Target, a small soluble extracytoplasmic protein from Paracoccaceae, or possibly one domain of it: MAVLRRLAPIAFAIATTAAASAAFAQEGADGVQIELNRADQRDDACQLVFVARNDGAAGLDQLALEMVLFDRDGGVAKLTLLDFQALPAGRTRVRSFDMQGLDCASLGRVLVNATATCEPQDAPGCTDMTLESRLDEIEVLQ

Starting design, a 66-residue minibinder: MSEVEEFFESNPAIARLLRIGAEMLEENGIKELTVDFFVDGKQYEARATDGSWREIIKSIRPIPSD

Folding the sequences together gives this model.
Amino acid sequence: MAVLRRLAPIAFAIATTAAASAAFAQEGADGVQIELNRADQRDDACQLVFVARNDGAAGLDQLALEMVLFDRDGGVAKLTLLDFQALPAGRTRVRSFDMQGLDCASLGRVLVNATATCEPQDAPGCTDMTLESRLDEIEVLQ
Amino acid sequence: MSEVEEFFESNPAIARLLRIGAEMLEENGIKELTVDFFVDGKQYEARATDGSWREIIKSIRPIPSD
């Protein structure tokens, strides 16, 4: 009589669950979030569309950002002051700016060079401000 | 007080922008940089050049909106 010997130790090692990305959802809880959302060519102007969200408890009465726009070769293409106006607490605003004489396809980077105006200055969004790009072709830097 | 000093005192963010524009001309070896600024929902354009501040301020013009 042939006896079948099968000894298979079943090592059951299940890798632990993927870490939840809930911490990412807490980004900018008290601050301002600004996203470059679109770049639309309008004749000889490039319209930049920003979505600004104030996640803080204190509204901004005035926000203006000084920006430098660079072409894809790294040359300075435009220097601009963008007026985001008021940004009430807990609100989202869409602001668009037509960059005269700029070809959207040539734009590579947008640098936030300074916060030119932020009122009231003690609002958390004046110092806790994150900018990002939704567009793969245009980088936003701070 | 001069017209330049009065303008800069009344418009400090624009004054800073124009000074940075002029510095960028030297840093990048260019003669002119177009500077856009948006104030109260209105768009303006200036020419940062190696000219006088009076000439740069006089270059400010509104850009028509749609």

The site lies mainly on the target's strands. The binder's first strand pairs with the target's backbone at Leu79 and Leu81, while its second helix covers those leucines and reaches the target's Glu66 and Val68. Its other strands meet the target around Asp98 and Gln100. All structures and outcomes here are computed predictions, not laboratory measurements. Each trial makes one or more swaps in the working design, the best binder so far, and is compared with it.

The first trial is Ala13Leu + Leu33Asp. The binder's Ala13 grazes the target's Leu81, Ala116 and Thr117, and its Leu33 rests on the target's Val76. With this pair included, the binder is predicted to fall far behind the working design. No reliable pose emerges. A charge against valine is a plausible cause, but the two swaps cannot be separated.

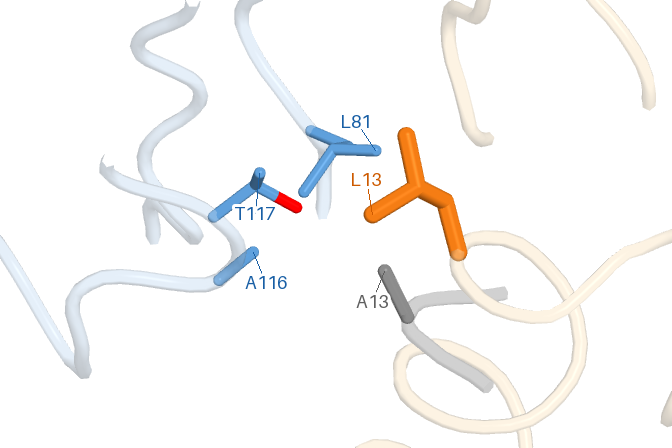
Ala13Leu near Leu81, Ala116 and Thr117, with the old side chain gray, the new one orange and the target's residues blue. These views use one predicted model apiece and draw its polar contacts as dashes; the description keeps to bonds found in a majority of the models.

Gln43Thr shortens a second-strand residue that hydrogen-bonds to the backbone of the target's Asp98. Predicted binding deteriorates sharply. The complex cannot be placed with confidence, perhaps because threonine is too short to make that bond.

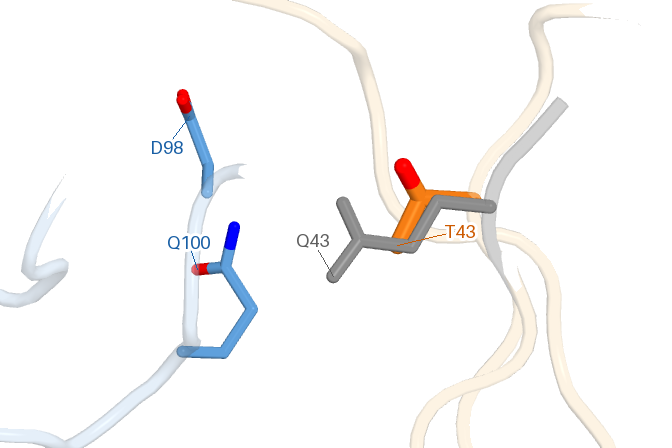
Gln43Thr near the target's Asp98 and Gln100.

Pro64Lys replaces a third-strand proline that has no lasting contact with the target. The expected effect on affinity is detrimental. Lysine does form a salt bridge with the target's Asp98, so the contacts leave the loss unexplained.

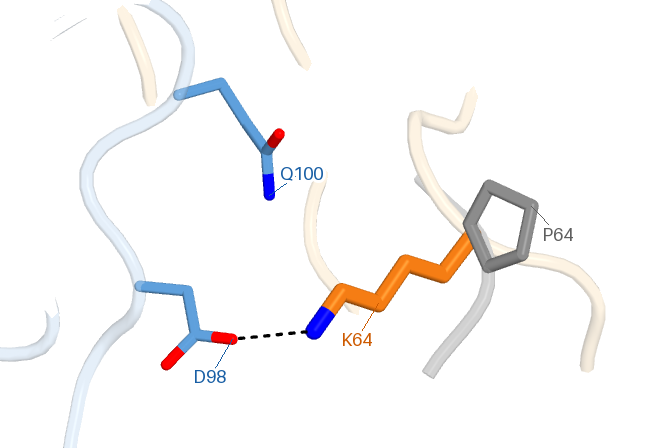
Pro64Lys near the target's Asp98 and Gln100.

Phe38Met alters a first-strand residue that pairs with the backbone of the target's Leu81 and lies against Leu82, Phe97 and Met99. In its presence, modelled binding appears greatly diminished. No dependable pose remains, which suggests that a flexible side chain cannot replace the broad ring on this hydrophobic patch.

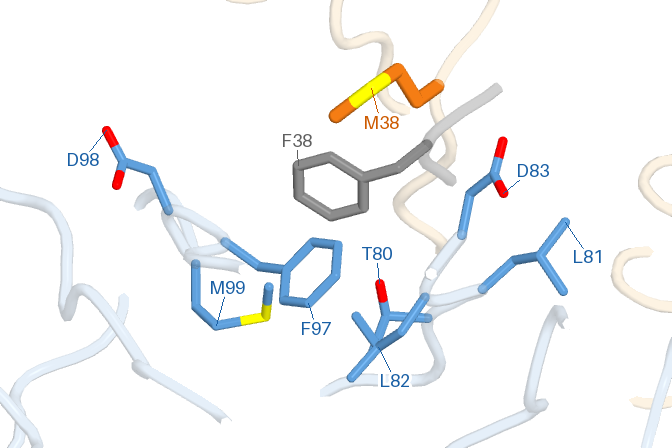
Phe38Met among the target's Leu81, Leu82, Phe97 and Met99.

Asp40Asn removes the charge from a loop residue with a backbone hydrogen bond to the target's Asp83. The predicted verdict is essentially unchanged binding. Asparagine keeps the bond, which probably owes little to side-chain charge. The swap is not retained.

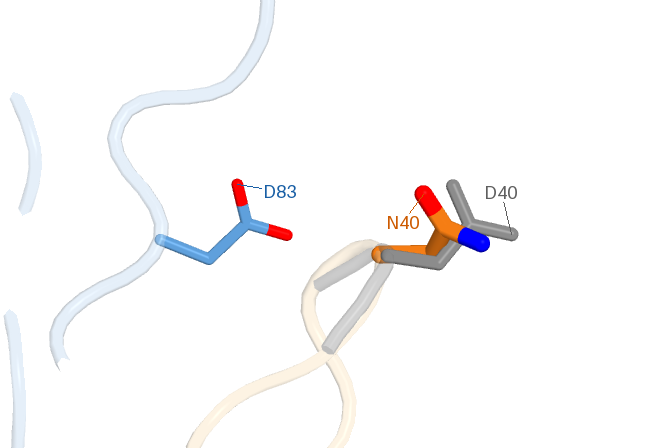
Asp40Asn beside the target's Asp83.

Ile20Leu reshapes a second-helix side chain that rests on the target's Leu79. Were the binder to take it on, the predicted result would be improved binding. Leucine keeps that contact and also reaches the target's Glu66. Branching farther from the backbone probably suits both this surface and the helix. The swap joins the working design.

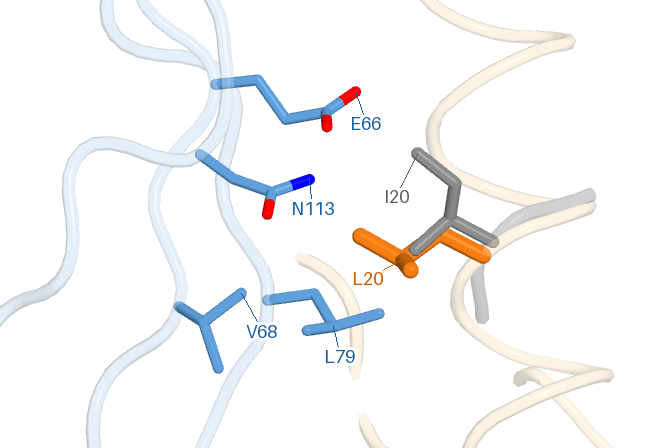
Ile20Leu near the target's Glu66, Val68 and Leu79.

Leu17Val + Phe37Glu changes a helix residue touching the target's Glu66, Leu79, Thr80 and Leu81, and a strand residue that also covers Leu81. With both included, the binder is expected to underperform the working design badly. Its placement becomes uncertain. Shrinking one side chain and charging the other may strip Leu81 of its nonpolar cover, though neither swap is tested alone.

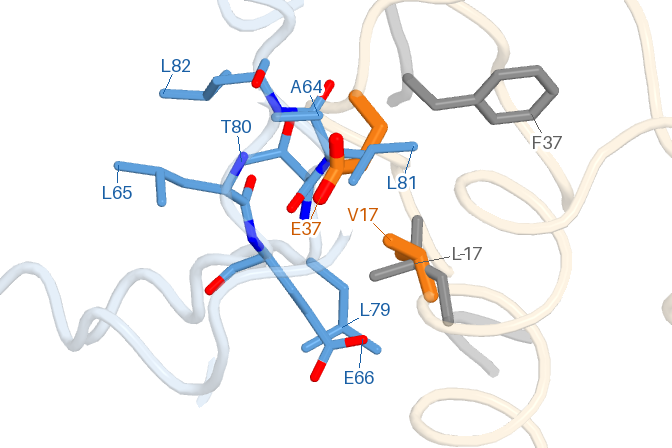
Leu17Val + Phe37Glu laid onto the working design's pose, near the target's Glu66, Leu79, Thr80 and Leu81.

Leu33Ala trims a first-strand side chain that now contacts both Val76 and Leu79 of the target. Computed binding deteriorates severely. Alanine holds neither contact. The binder's Leu17 also loses the target's Leu81, Leu20 loses Leu79, and Asp36 loses its bond to the backbone of Gln100. Leu33 therefore seems to steady much of the interface.

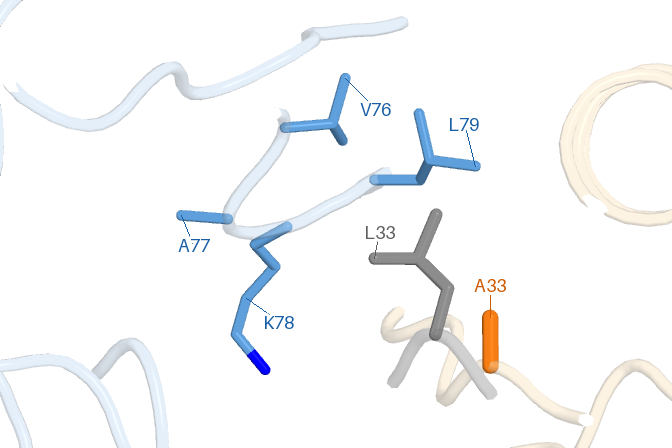
Leu33Ala near the target's Val76 and Leu79.

Arg16Tyr replaces a second-helix arginine that lies against the target's Glu66 and forms a salt bridge with it. The expected effect on affinity is strongly detrimental. No convincing pose is found, plausibly because tyrosine has no positive charge to offer the glutamate.

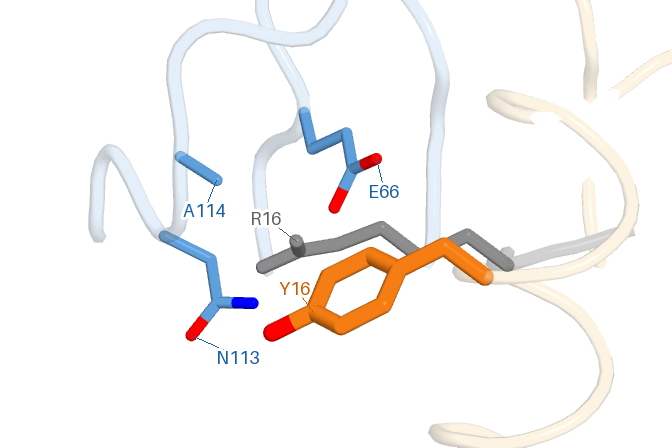
Arg16Tyr near the target's Glu66 and Asn113.

Pro62Phe + Asp66Gln alters the binder's third strand and terminal residue, neither position being in sustained contact with the target. In their presence, modelled binding appears enhanced. The new residues make no lasting contact either, so the interface does not explain the gain. An effect on the binder's own fold or charge is possible, and neither swap can be credited alone. Both enter the working design.

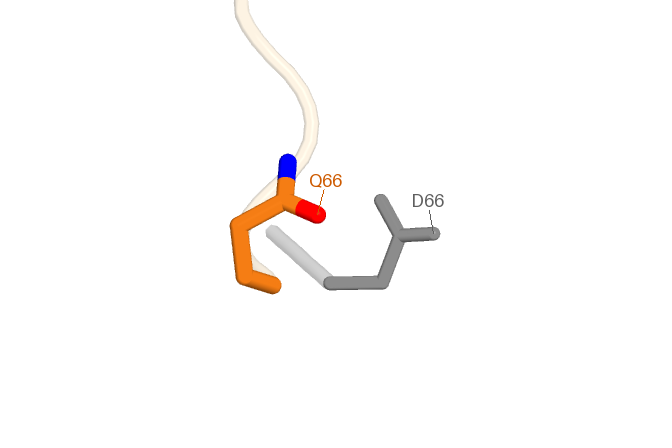
Asp66Gln in the binder, with no target residue close enough to be drawn.

Val39Asp puts an acid at a first-strand position that only brushes the target's Asp83. The predicted verdict is greatly reduced binding. The model settles on no clear pose. The two aspartates may repel each other, and aspartate also suits a strand less well than valine.

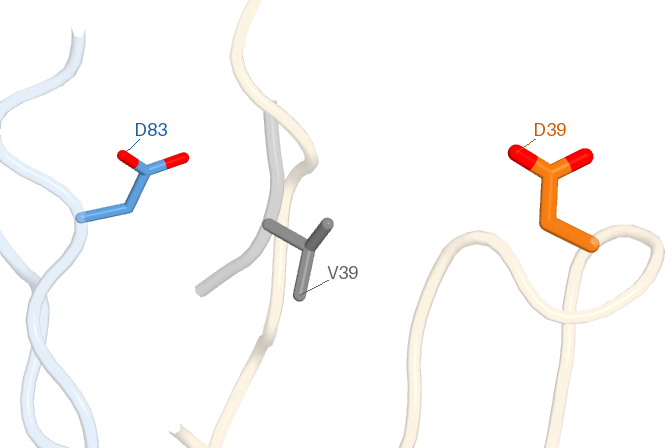
Val39Asp laid onto the working design's pose, beside the target's Asp83.

Phe38His returns to the ring lying on the target's Leu82, Phe97 and Met99. Were the binder to adopt it, a large loss of binding would be expected. Histidine keeps the pairing with the target's Leu81, adds hydrogen bonds to the backbone of Leu81 and Asp83, and still touches Leu82 and Phe97, but loses Met99. Together with the methionine result, this suggests a need for a ring that is both large and nonpolar.

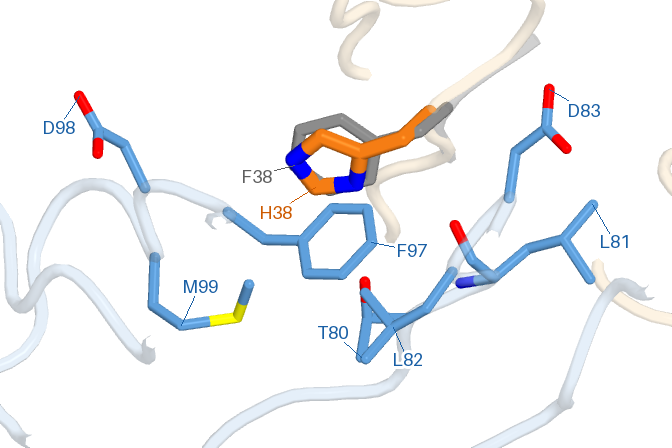
Phe38His among the target's Leu81, Leu82, Asp83, Phe97 and Met99.

Ala13Ser + Leu33Trp changes the helix alanine skimming the target's Leu81, Ala116 and Thr117, and the leucine on its Val76 and Leu79. With these included, the binder is predicted to trail the working design. Serine settles against the target's Leu81 and tryptophan keeps both of leucine's partners, but the binder's Leu20 and Met24 lose the target's Glu66 and Val68, respectively. The bulky ring may displace the helix, although serine could also contribute.

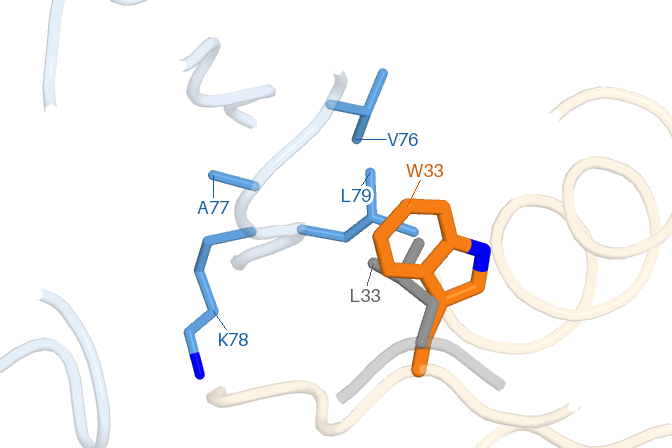
Leu33Trp near the target's Val76 and Leu79.

Arg16Tyr is tried again, now alongside Phe62 and Gln66, with the arginine still bridging to the target's Glu66. Predicted binding deteriorates markedly. This time tyrosine lies against the glutamate, and the binder's Thr34 gains backbone pairing with the target's Leu79. Neither apparently makes up for the lost charge pair.

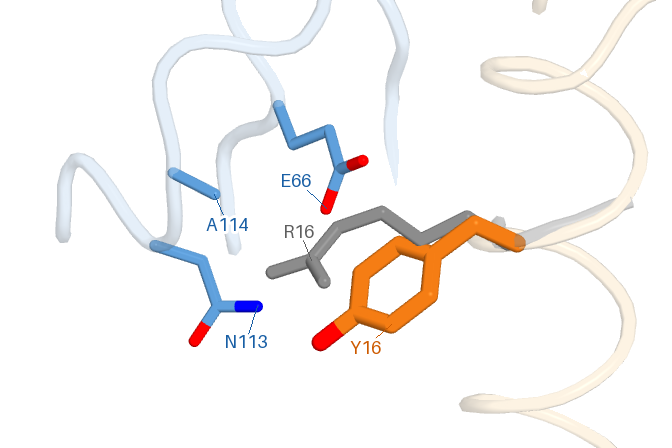
Arg16Tyr beside the target's Glu66 and Asn113.

Arg16Trp puts a larger ring in place of the same salt-bridging arginine. The computed effect on affinity is highly detrimental. The pose is unresolved, and the aromatic swaps together suggest that bulk cannot stand in for a flexible, positive side chain here.

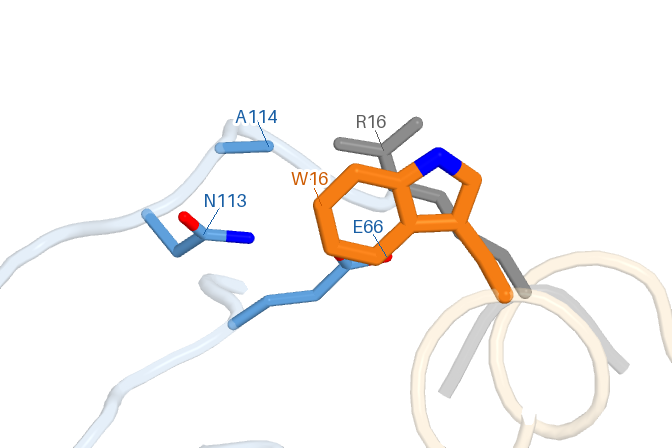
Arg16Trp near the target's Glu66 and Asn113.

Leu33Ile moves the branch point of the side chain spanning the target's Val76 and Leu79. In its presence, modelled binding appears diminished. Isoleucine holds Leu79 but lets go of Val76, so shape seems to matter as well as hydrophobicity.

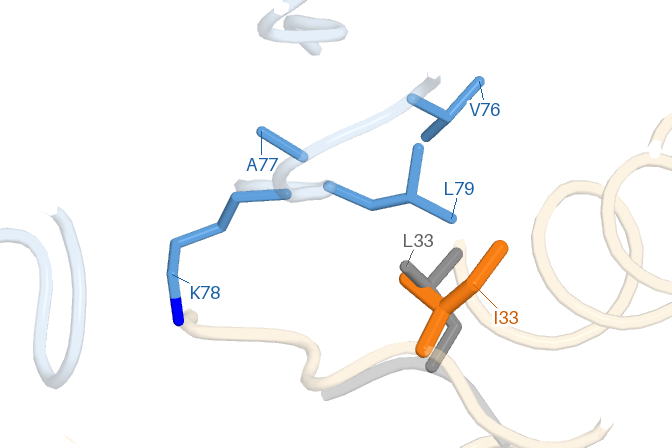
Leu33Ile near the target's Val76 and Leu79.

Pro64Lys is revisited in a design now carrying Leu20, Phe62 and Gln66, where the proline still has no stable partner on the target. The predicted verdict is improved binding. Lysine again forms a salt bridge with the target's Asp98, and now also lies against it. The intervening swaps may position the strand better, though which of them matters is unknown. Lys64 joins the working design.

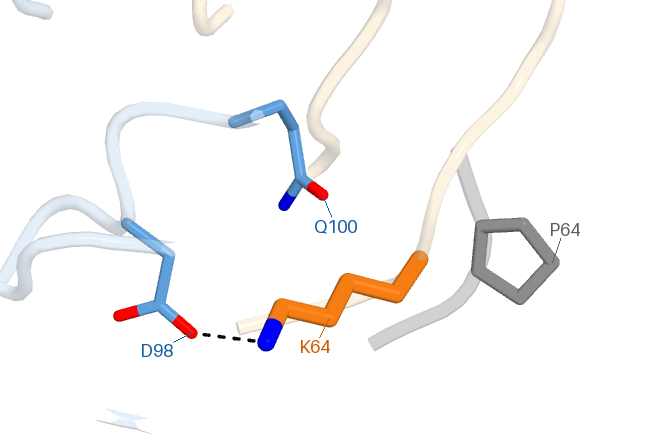
Pro64Lys beside the target's Asp98 and Gln100.

Gly21Glu adds a side chain where the second helix passes close to the target's Leu79, barely making contact. Were the binder to take it on, the expected result would be a large loss of binding. Glutamate presses on that leucine, and the binder's Ala13 gains the target's Leu81 while Leu33 loses Val76. A charged group in this tight, nonpolar space probably shifts the binder.

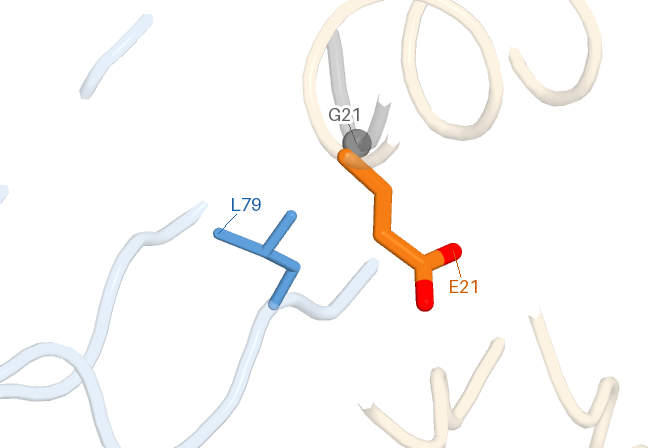
Gly21Glu beside the target's Leu79.

Val39Asp is repeated with Lys64 present, the valine still just reaching the target's Asp83. With it included, the binder is predicted to fall well short of the working design. Aspartate makes no lasting contact. The binder's Ala13 and Ile30 gain the target's Leu81 and Val76, but Asp36 and Asp40 lose their hydrogen bonds to Gln100 and Asp83. This again fits charge repulsion or a disturbed strand.

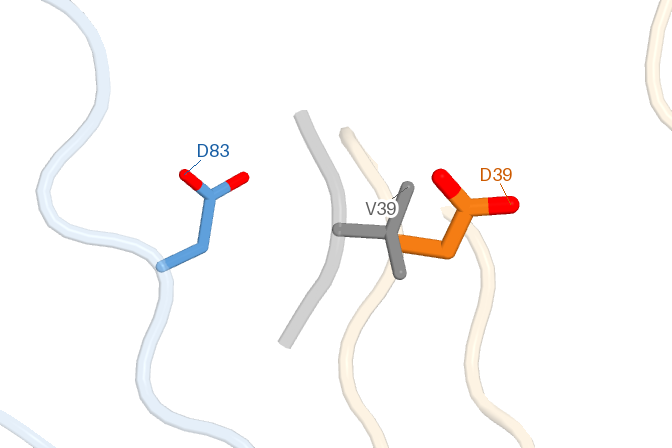
Val39Asp near the target's Asp83.

The best design overall carries Ile20Leu + Pro62Phe + Pro64Lys + Asp66Gln. It is predicted to bind far better than the start, with a confidently modelled interface.

Final design: MSEVEEFFESNPAIARLLRLGAEMLEENGIKELTVDFFVDGKQYEARATDGSWREIIKSIRFIKSQ

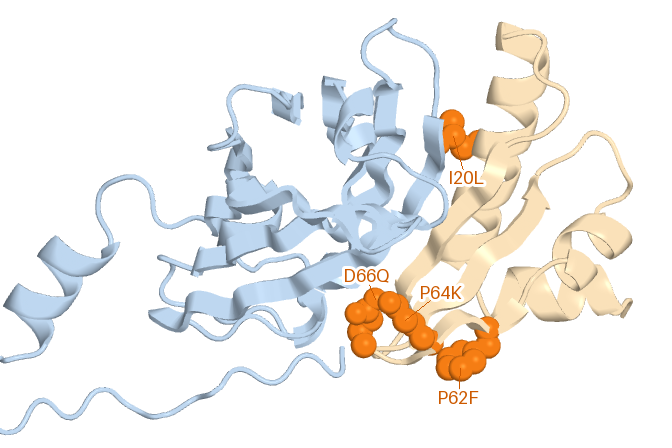
The final complex, with the target pale blue, the binder pale orange and the side chains that differ from the start as orange spheres.

Against this target, the predictions favor a strand paired with the backbone at Leu79 and Leu81 and flanked by well-fitted nonpolar side chains. The binder's Phe38 covers the target's Leu82, Phe97 and Met99, and its Leu33 spans Val76 and Leu79. Leucine is preferred to isoleucine at both 20 and 33. The binder's Leu17, Met24, Val35 and Phe37 complete the hydrophobic face, though none is tested alone.

Around that face, the predictions favor long polar side chains: Gln43 for the backbone of the target's Asp98, Lys64 for its carboxylate (helpful only in the later design), and arginine at 16. In the final model Arg16 bonds to the backbone of the target's Ala116 instead of bridging to Glu66, so its value may go beyond one salt bridge. The binder's Asp36, never varied, bridges to the target's Lys78, and position 40 accepts aspartate or asparagine. The swaps to avoid are acids at 21 or 39, aromatics at 16, a shorter residue at 43, and methionine or histidine at 38, even when they bring new contacts.